# Antibody variants against a bacterial putative GTP cyclohydrolase 1 type 2

The target, putative GTP cyclohydrolase 1 type 2: MYKLVFFVPESHKELVKEAIFNAGAGQFDGYEFCSWETLGTGQFRPLSGSQPFIGESGKIEQVNEYRVETICTNDTIKAAVSALKLAHPYEEPAYQYWLVNQEDF

The starting antibody Fv, its heavy chain (HC) and light chain (LC) each numbered sequentially: VH: QVQLVQSGAEVKKPGSSVKVSCKASGGIFEDYDYNWVRQAPGQGLEWMGGINAIISRANYAQKFQGRVTITADKSTSTAYMELSSLRSEDTAVYYCARPPKLKRTSGEYLDVWGQGTTVTVSS VL: QSVLTQPPSASGTPGQRVTISCSGSSSNFGRYYINWYQQLPGTAPKLLIYDNNKRASGVPDRFSGSKSGTSASLAISGLQSEDEADYYCAAFDESLFAWVFGGGIKLTVL

The predicted pose of the binder on its target:
């Protein structure tokens, strides 16, 4: 089972969630559309040769965004990530997924 | 090239409906939001609503709530705007437009526009 | 209840620099990424400026945008006869979940 985490602006948060749930994310133990989210501050510094969209190379940028997490099975993770990329407003969405251990009987 | 090609001009009677199409080419249709903007003769631009094509979720300007329906058809790469209960004041050019995929922290902007569809409402 | 307000017209002569203004409500305007659109007669709007001051692809560098306080400006240097058009400021308002357009300004080149 995978944990899937991504970062999204408020304007597209519910849209991206719906897209990945329709692709099979968020199903667990008789529940569906399972997720957890928190509003936070994303931070980064564009490097020389990057294409900054706000500010300048060498300056720290801060953005308000949501960290959203959900779960996927091995069978659904690829479809969920594809749906995330299509629905996400950014060219390069920030996301990660990793295997988690949970015994289920 | 990304293109938005709209349906042809229409003449309608008051009280009827019009449905304008906007066919997208040059990219993955589902990647984008499709927006509708109208312009009455001699007037400014007025946003009517938009739709996200992957989940078919539409949002409408309050002025048009209840009269406008915006839809998207992935199989034909076409967005639609239907305006009902037409009045003479609905005589306008209707544009579809979409934003690009954005850099992180970029604001929204409409970089691709359709050619416009003239709708004339007259008795 | 216009969120963005523009004067109805402006004029200039070839070679001059003109500045076109756009004013907004103070509560949301600070968060706007201002767009500028050019509309030639009988044509669809064309994006000139996005993110307050970034030129769209193919737009000459004599077009420039700025934003300060409750106001945004489009400056056109070296004014040319083909710059005669309507100009709109616009933004996506996240609190309204809506696009907002200024009323437009007709620029005449004399």
């Amino acid at each position: 089972m995978y944990k899937l985490v991504f970062f999204v602006p408020e304007s597209h948060k519910e849209l991206v969630k719906e897209a990945i749930f329709n692709a099979g994310a968020g199903q667990f133990d008789g529940y569906e559309f399972c997720s957890w989210e928190t509003l936070g501050t994303g931070q980064f510094r564009p490097l020389s040769g990057s294409q900054p969209f706000i500010g300048e190379s060498g300056k720290i940028e801060q953005v308000n965004e949501y960290r959203v997490e959900t779960i996927c099975t091995n069978d659904t993770i690829k479809a969920a990530v594809s749906a995330l990329k299509l629905a996400h407003p950014y060219e390069e969405p920030a996301y990660q997924y990793w295997l988690v251990n949970q015994e289920d009987f | 090239q990304v293109q938005l090609v709209q349906s042809g001009a229409e003449v309608k009677k008051p009280g009827s409906s019009v449905k304008v199409s906007c066919k997208a080419s040059g990219g993955i249709f589902e990647d984008y939001d499709y927006n509708w903007v109208r312009q009455a003769p001699g007037q400014g631009l007025e946003w009517m609503g938009g739709i996200n094509a992957i989940i078919s979720r539409a949002n409408y300007a309050q002025k048009f709530q209840g009269r406008v329906t915006i839809t998207a058809d992935k199989s034909t790469s076409t967005a639609y705007m239907e305006l009902s209960s037409l009045r003479s004041e609905d005589t306008a050019v209707y544009y579809c437009a979409r934003p690009p995929k954005l850099k992180r922290t970029s604001g929204e902007y409409l970089d691709v526009w359709g050619q416009g569809t003239t709708v004339t409402v007259s008795s | 209840q216009s969120v963005l307000t523009q004067p109805p017209s402006a004029s200039g002569t070839p070679g001059q620099r003109v500045t076109i203004s756009c004013s907004g409500s103070s509560s949301n305007f600070g968060r706007y990424y201002i767009n500028w659109y050019q509309q030639l007669p009988g044509t669809a709007p064309k994006l000139l400026i996005y993110d307050n001051n970034k030129r769209a692809s193919g737009v000459p560098d004599r077009f420039s945008g700025s934003k300060s306080g409750t106001s945004a400006s489009l400056a056109i240097s070296g004014l040319q006869s083909e710059d005669e058009a309507d100009y709109y400021c616009a933004a996506f308002d996240e609190s309204l979940f809506a696009w907002v357009f200024g009323g437009g300004i007709k620029l005449t080149v004399l």

Every structure and binding outcome here is a computed prediction, not a measurement.

## Trial 1: HC K103→L

HC K103, in CDR-H3, lies against target F53 and forms a salt bridge with target E91. What happens with leucine in its place?

Result: The variant is predicted to bind worse than the start, and lysine stays. No reliable structure emerges, but leucine cannot form the salt bridge, which may explain the loss.

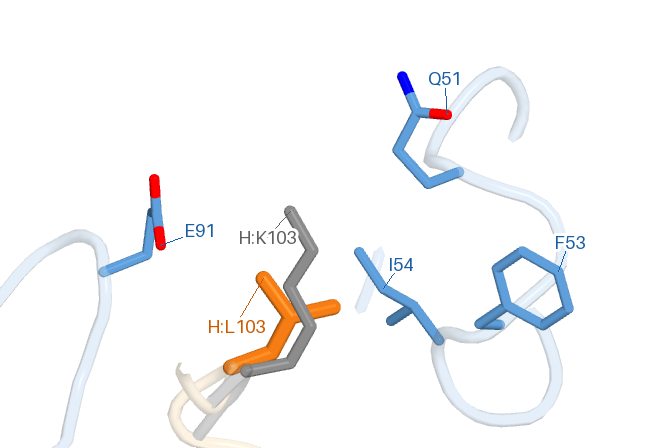
HC K103→L near target F53 and E91, with the old side chain gray, the new one orange and target residues blue. In every panel, a dashed line is a polar contact in that particular model; some don't hold up in repeat predictions, and the text doesn't count them.

## Trial 2: HC I55→K

In CDR-H2, HC I55 rests on L15, E18 and A19 of a target helix. How does lysine fare here?

Result: It comes out behind the start in the prediction and is dropped. Its placement is uncertain. Although target E18 offers an opposite charge, the neighboring leucine and alanine probably favor a nonpolar partner.

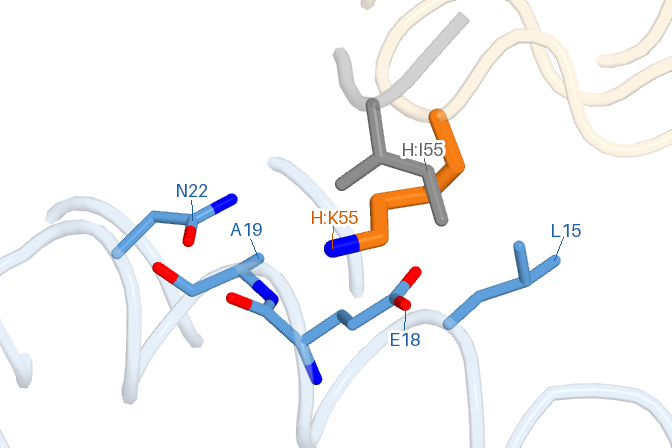
HC I55→K beside target L15, E18 and A19.

## Trial 3: HC K101→V

HC K101, in CDR-H3, hydrogen-bonds to the backbone of target L86 and H88 and lies along target P89, Y90 and E91. What does a change to valine do?

Result: The predicted effect is negative, so the start remains the best design so far. The new contacts are unresolved, but valine is short and has no side-chain hydrogen-bond donor, both plausible handicaps.

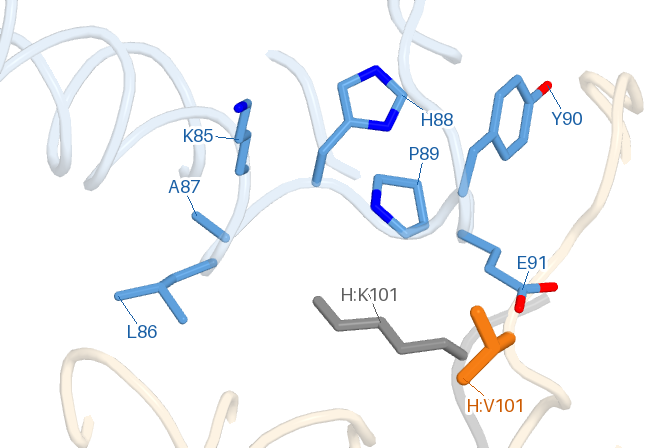
HC K101→V with target residues K85 through E91.

## Trial 4: HC L102→I

HC L102, in CDR-H3, makes backbone-to-backbone hydrogen bonds with target P89 and E91 and touches target Y90. How does its isomer, isoleucine, compare?

Result: It scores above the start and is carried forward. Isoleucine keeps the same contacts, while HC D33 loses a hydrogen bond to target H12. These contacts do not explain the gain, though branching nearer the backbone may favor an extended conformation suited to the pairing.

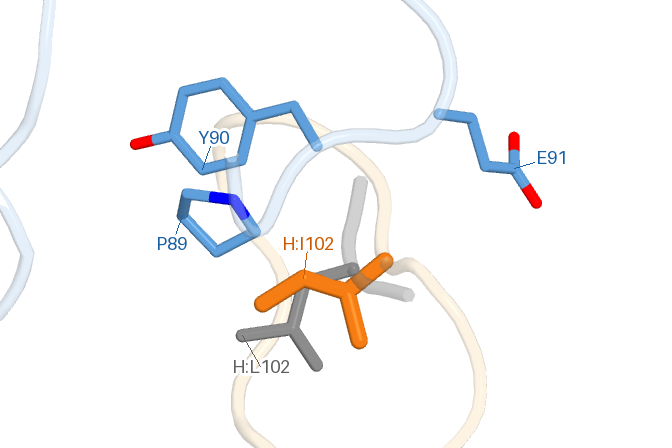
HC L102→I beside target P89, Y90 and E91.

## Trial 5: HC I102→T

HC I102 now pairs with the backbone of target P89 and E91 and leans on target Y90. What follows from threonine, which also branches at the beta carbon?

Result: The variant falls far behind the best design so far in the prediction, and isoleucine stays. No dependable pose is found. Branching alone seems insufficient; the site probably needs the nonpolar bulk that leucine and isoleucine share.

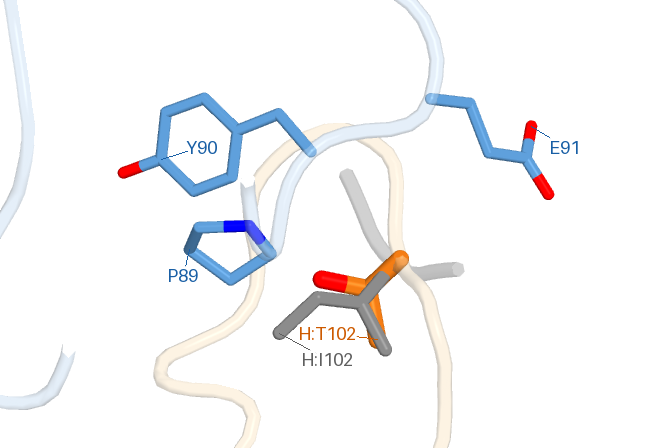
HC I102→T beside target P89, Y90 and E91.

## Trial 6: HC K101→H

HC K101 reaches the backbone of target L86 and H88 while touching target P89, Y90 and E91. How does histidine perform in that role?

Result: It is predicted to bind far worse than the best design so far and is set aside. Its position is unclear. Histidine can donate hydrogen bonds, but its shorter, mostly neutral side chain may substitute poorly for a flexible, charged amine.

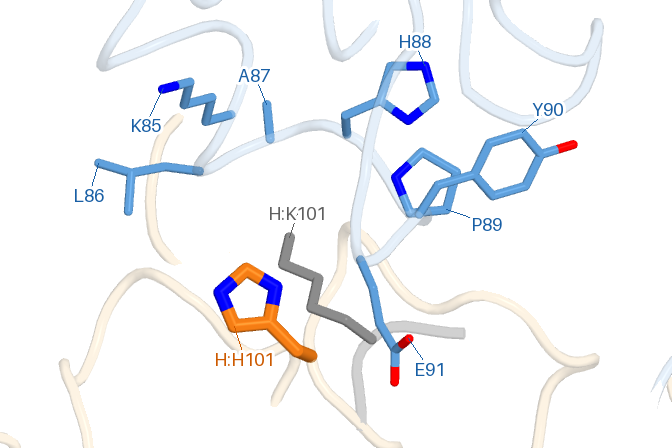
HC K101→H, laid onto the earlier design's pose, with target K85 through E91.

## Trial 7: HC R104→M

HC R104, in CDR-H3, sits against target F44 and Y90 and forms a salt bridge with target E65. What is the effect of methionine, also long and flexible?

Result: The predicted effect is strongly negative, and arginine is retained. The complex cannot be modelled with confidence. Methionine could in principle touch the aromatic rings, but it has no charge to offer target E65.

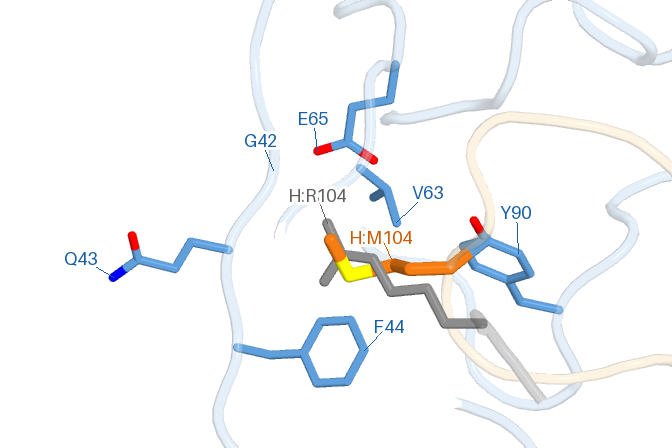
HC R104→M among target F44, E65 and Y90.

## Trial 8: HC R104→W

Besides pairing with target E65, HC R104 has aromatic neighbors in target F44 and Y90. What if it becomes an aromatic residue itself?

Result: Tryptophan scores far below the best design so far and is not kept. With no trustworthy structure, the cause is an inference: the charge pair is gone, and a rigid ring system may fit arginine's space badly.

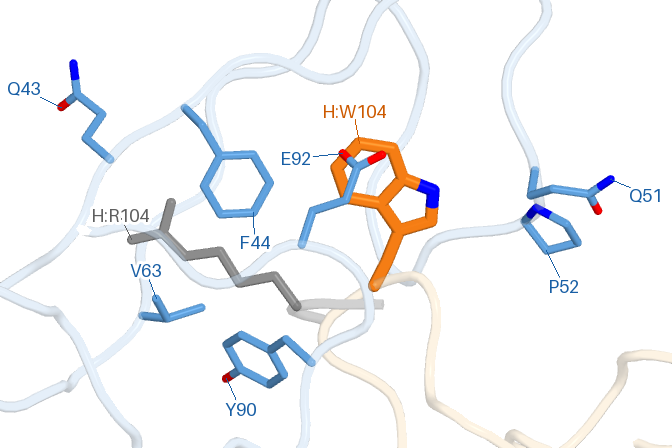
HC R104→W, laid onto the earlier design's pose, near target F44, V63 and Y90.

## Trial 9: HC R104→D

Aspartate reverses the charge of HC R104, which meets target F44, Y90 and E65. How does the design respond?

Result: It is predicted to bind far worse, so arginine again stays. The pose is uncertain, but aspartate would probably repel target E65 and offer the rings little surface.

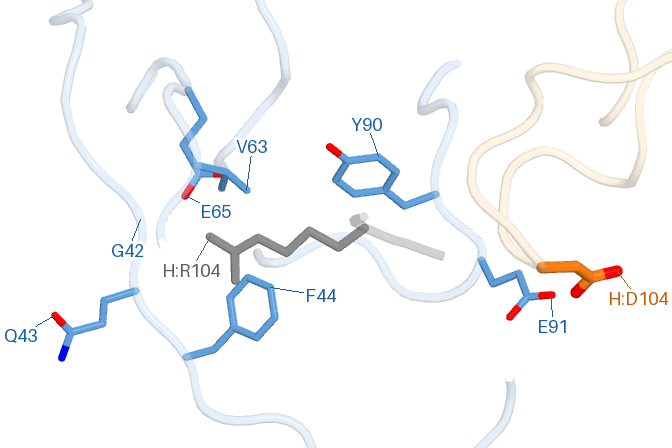
HC R104→D, laid onto the earlier design's pose, near target F44, E65 and Y90.

## Trial 10: HC S106→R

HC S106, in CDR-H3, has no consistent contact with the target. What does a long, positive side chain do there?

Result: The variant comes out far behind in the prediction, and serine remains. There is no reliable structure, so contacts do not explain the loss. Arginine might crowd the loop or alter its shape.

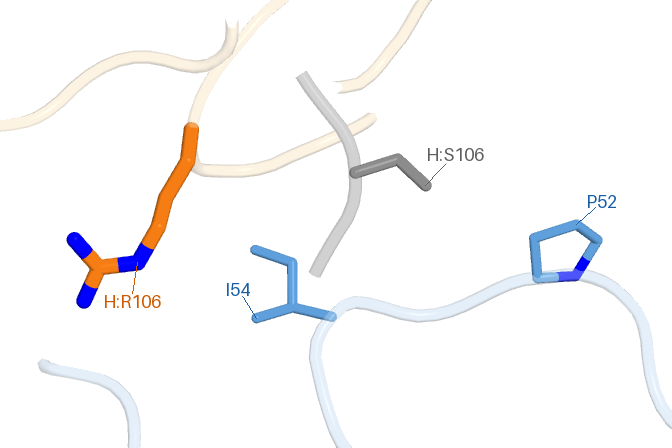
HC S106→R, laid onto the earlier design's pose, near target P52 and I54.

## Trial 11: HC R104→L

HC R104 still touches target F44 and Y90 and pairs with target E65. How does a compact, nonpolar leucine compare?

Result: Leucine scores far below arginine and is dropped. Its contacts cannot be assigned, but like the methionine, tryptophan and aspartate variants it lacks the positive charge this site appears to need.

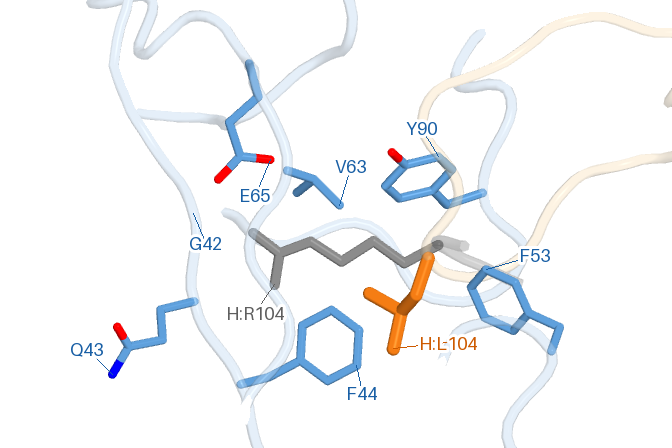
HC R104→L among target F44, E65 and Y90.

## Trial 12: HC D31→A

In CDR-H1, HC D31 only grazes target L86. What happens when it is trimmed to alanine?

Result: The predicted effect is positive, making HC D31→A/L102→I the best design so far. Alanine settles against target L86. Elsewhere, HC D33 regains its hydrogen bond to target H12, and HC T105 meets target E61. A methyl group probably suits the target's leucine better than a carboxylate does.

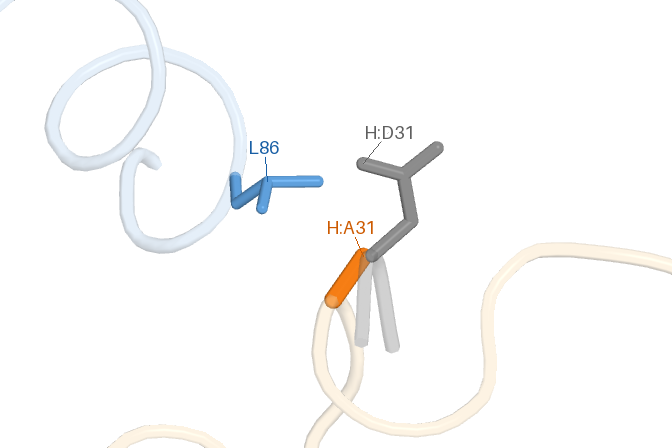
HC D31→A beside target L86.

## Trial 13: HC R104→L

With HC A31 in place, HC R104 touches target F44, V63 and Y90 and keeps its salt bridge to target E65. How does leucine fare in this background?

Result: It is predicted to bind far worse than the best design so far, which stands. Leucine still touches target F44 and Y90 but loses V63 and the salt bridge. HC K103 gains contact with target F53, and HC T105 loses target E61. Contact with the rings thus seems insufficient without arginine's reach and charge.

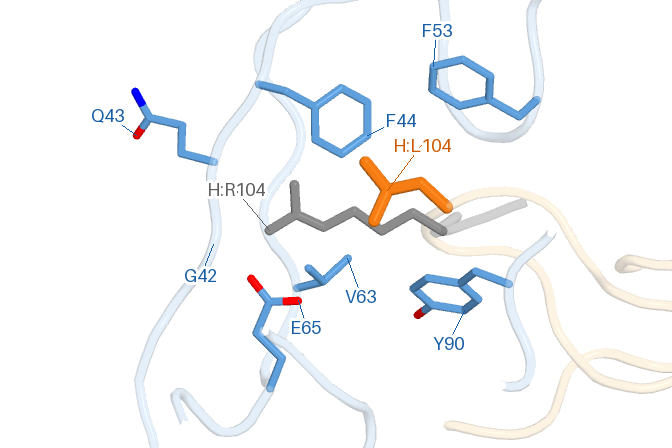
HC R104→L with target F44, V63, E65 and Y90.

## Trial 14: LC F92→T

LC F92, in CDR-L3, rests against target S11. What does the smaller, polar threonine change?

Result: The variant scores about level with the best design so far and is not adopted. Threonine makes no lasting target contact, and LC E94 and LC F97 also lose touch with target S11. That packing appears to contribute little.

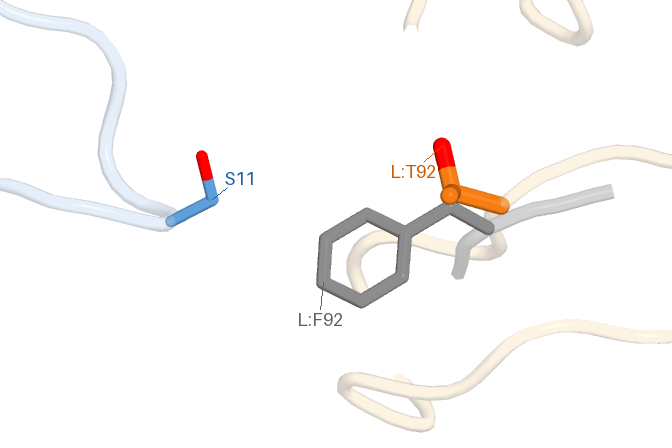
LC F92→T near target S11.

## Trial 15: LC F97→N

LC F97, in the same loop, also lies against target S11. What is the effect of asparagine?

Result: Predicted binding is essentially unchanged, and phenylalanine stays. Asparagine only brushes target S11, while LC E94 gains hydrogen bonds to that serine, including its backbone, and HC T105 loses contact with target E61. These shifts may cancel, or each may matter little.

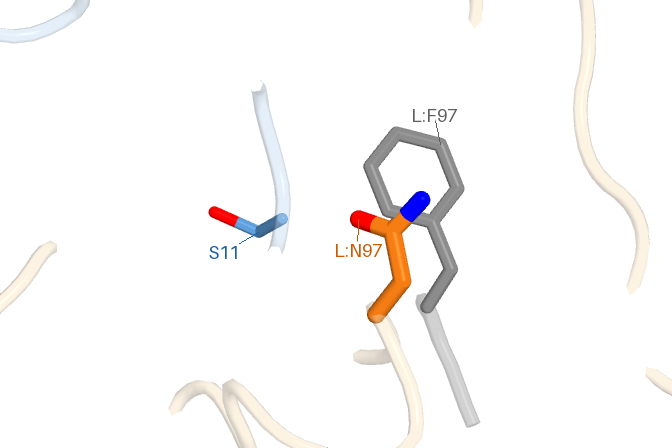
LC F97→N near target S11.

## Trial 16: HC K101→V

In the design carrying HC D31→A/L102→I, HC K101 hydrogen-bonds to the backbone of target L86 and H88 and touches target P89 and E91. What does valine do now?

Result: It lands far behind the best design so far in the prediction, and lysine is kept. No firm pose is obtained. As with the earlier valine and histidine variants, losing the long, charged hydrogen-bond donor is the likely cause.

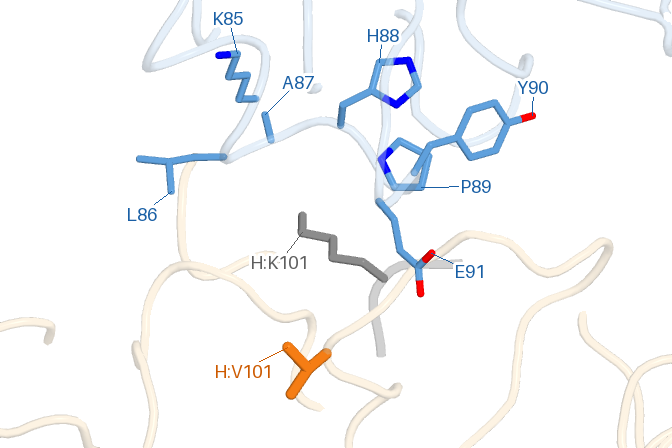
HC K101→V, laid onto the earlier design's pose, with target K85 through E91.

## Trial 17: HC N52→V

HC N52, in CDR-H2, sits against target L15. How does valine, similar in size but nonpolar, compare?

Result: The variant is predicted to bind far better and becomes the best design so far. Valine keeps the contact with target L15. HC E30 now touches target L86, HC I54 reaches target A83, and LC F97 shifts from target S11 to H12, while HC D33 loses its hydrogen bond to target H12. Matching the leucine with a hydrophobic partner probably helps, perhaps by letting nearby loops settle differently.

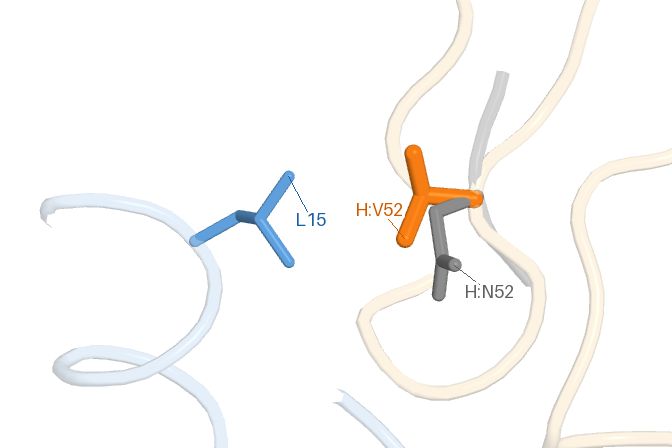
HC N52→V beside target L15.

## Trial 18: HC A31→W

HC A31 touches target L86. What happens when tryptophan brings a much larger hydrophobic surface?

Result: The predicted effect is strongly negative, and alanine is retained. The new side chain cannot be placed reliably. Since alanine also scores above aspartate, the position seems to favor something both small and nonpolar.

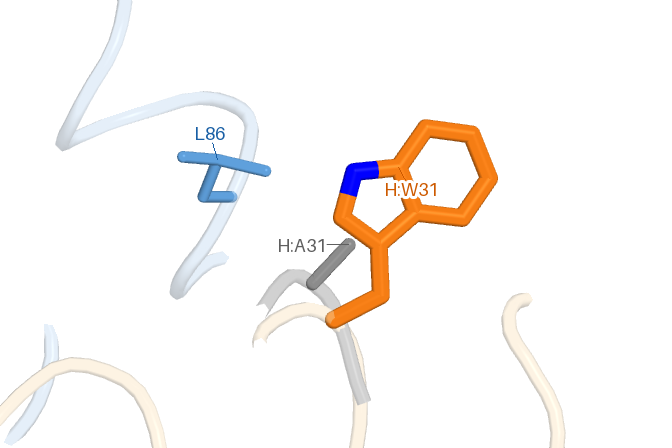
HC A31→W beside target L86.

## The best design overall

The best design carries HC D31→A/N52→V/L102→I. It is predicted to bind far better than the start, and its interface is modelled with confidence.

Its sequence: VH: QVQLVQSGAEVKKPGSSVKVSCKASGGIFEAYDYNWVRQAPGQGLEWMGGIVAIISRANYAQKFQGRVTITADKSTSTAYMELSSLRSEDTAVYYCARPPKIKRTSGEYLDVWGQGTTVTVSS VL: QSVLTQPPSASGTPGQRVTISCSGSSSNFGRYYINWYQQLPGTAPKLLIYDNNKRASGVPDRFSGSKSGTSASLAISGLQSEDEADYYCAAFDESLFAWVFGGGIKLTVL

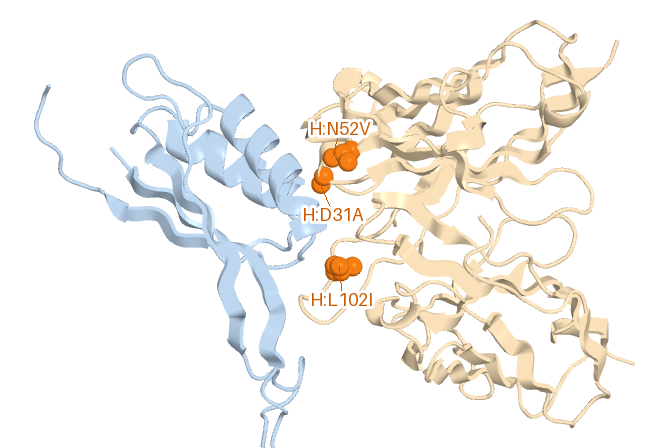
The whole final complex, with the target pale blue, the binder pale orange and the side chains that differ from the start as orange spheres.

## What this target wants from a binder

The predictions favor a CDR-H3 with long, positive side chains at specific places: HC K101 for the backbone of target L86 and H88, HC K103 for target E91, and HC R104 for target E65 and the rings of F44 and Y90. Among them, HC position 102 pairs with the target backbone and prefers a hydrophobic side chain beside target Y90, with isoleucine ahead of leucine.

Against the target's helices, the predictions favor nonpolar residues of modest size: HC V52 on target L15, HC I55 on target L15 and A19, and HC A31 on target L86. HC I54 also lies on this surface, though no trial tests it. LC positions 92 and 97 look more tolerant, each accepting a smaller polar residue with little predicted change.

The changes to avoid, by these predictions, are removing the positive side chains at HC 101, 103 or 104, putting polar or charged residues at HC 31, 52, 55 or 102, and adding bulk such as tryptophan at HC 31 or arginine at HC 106.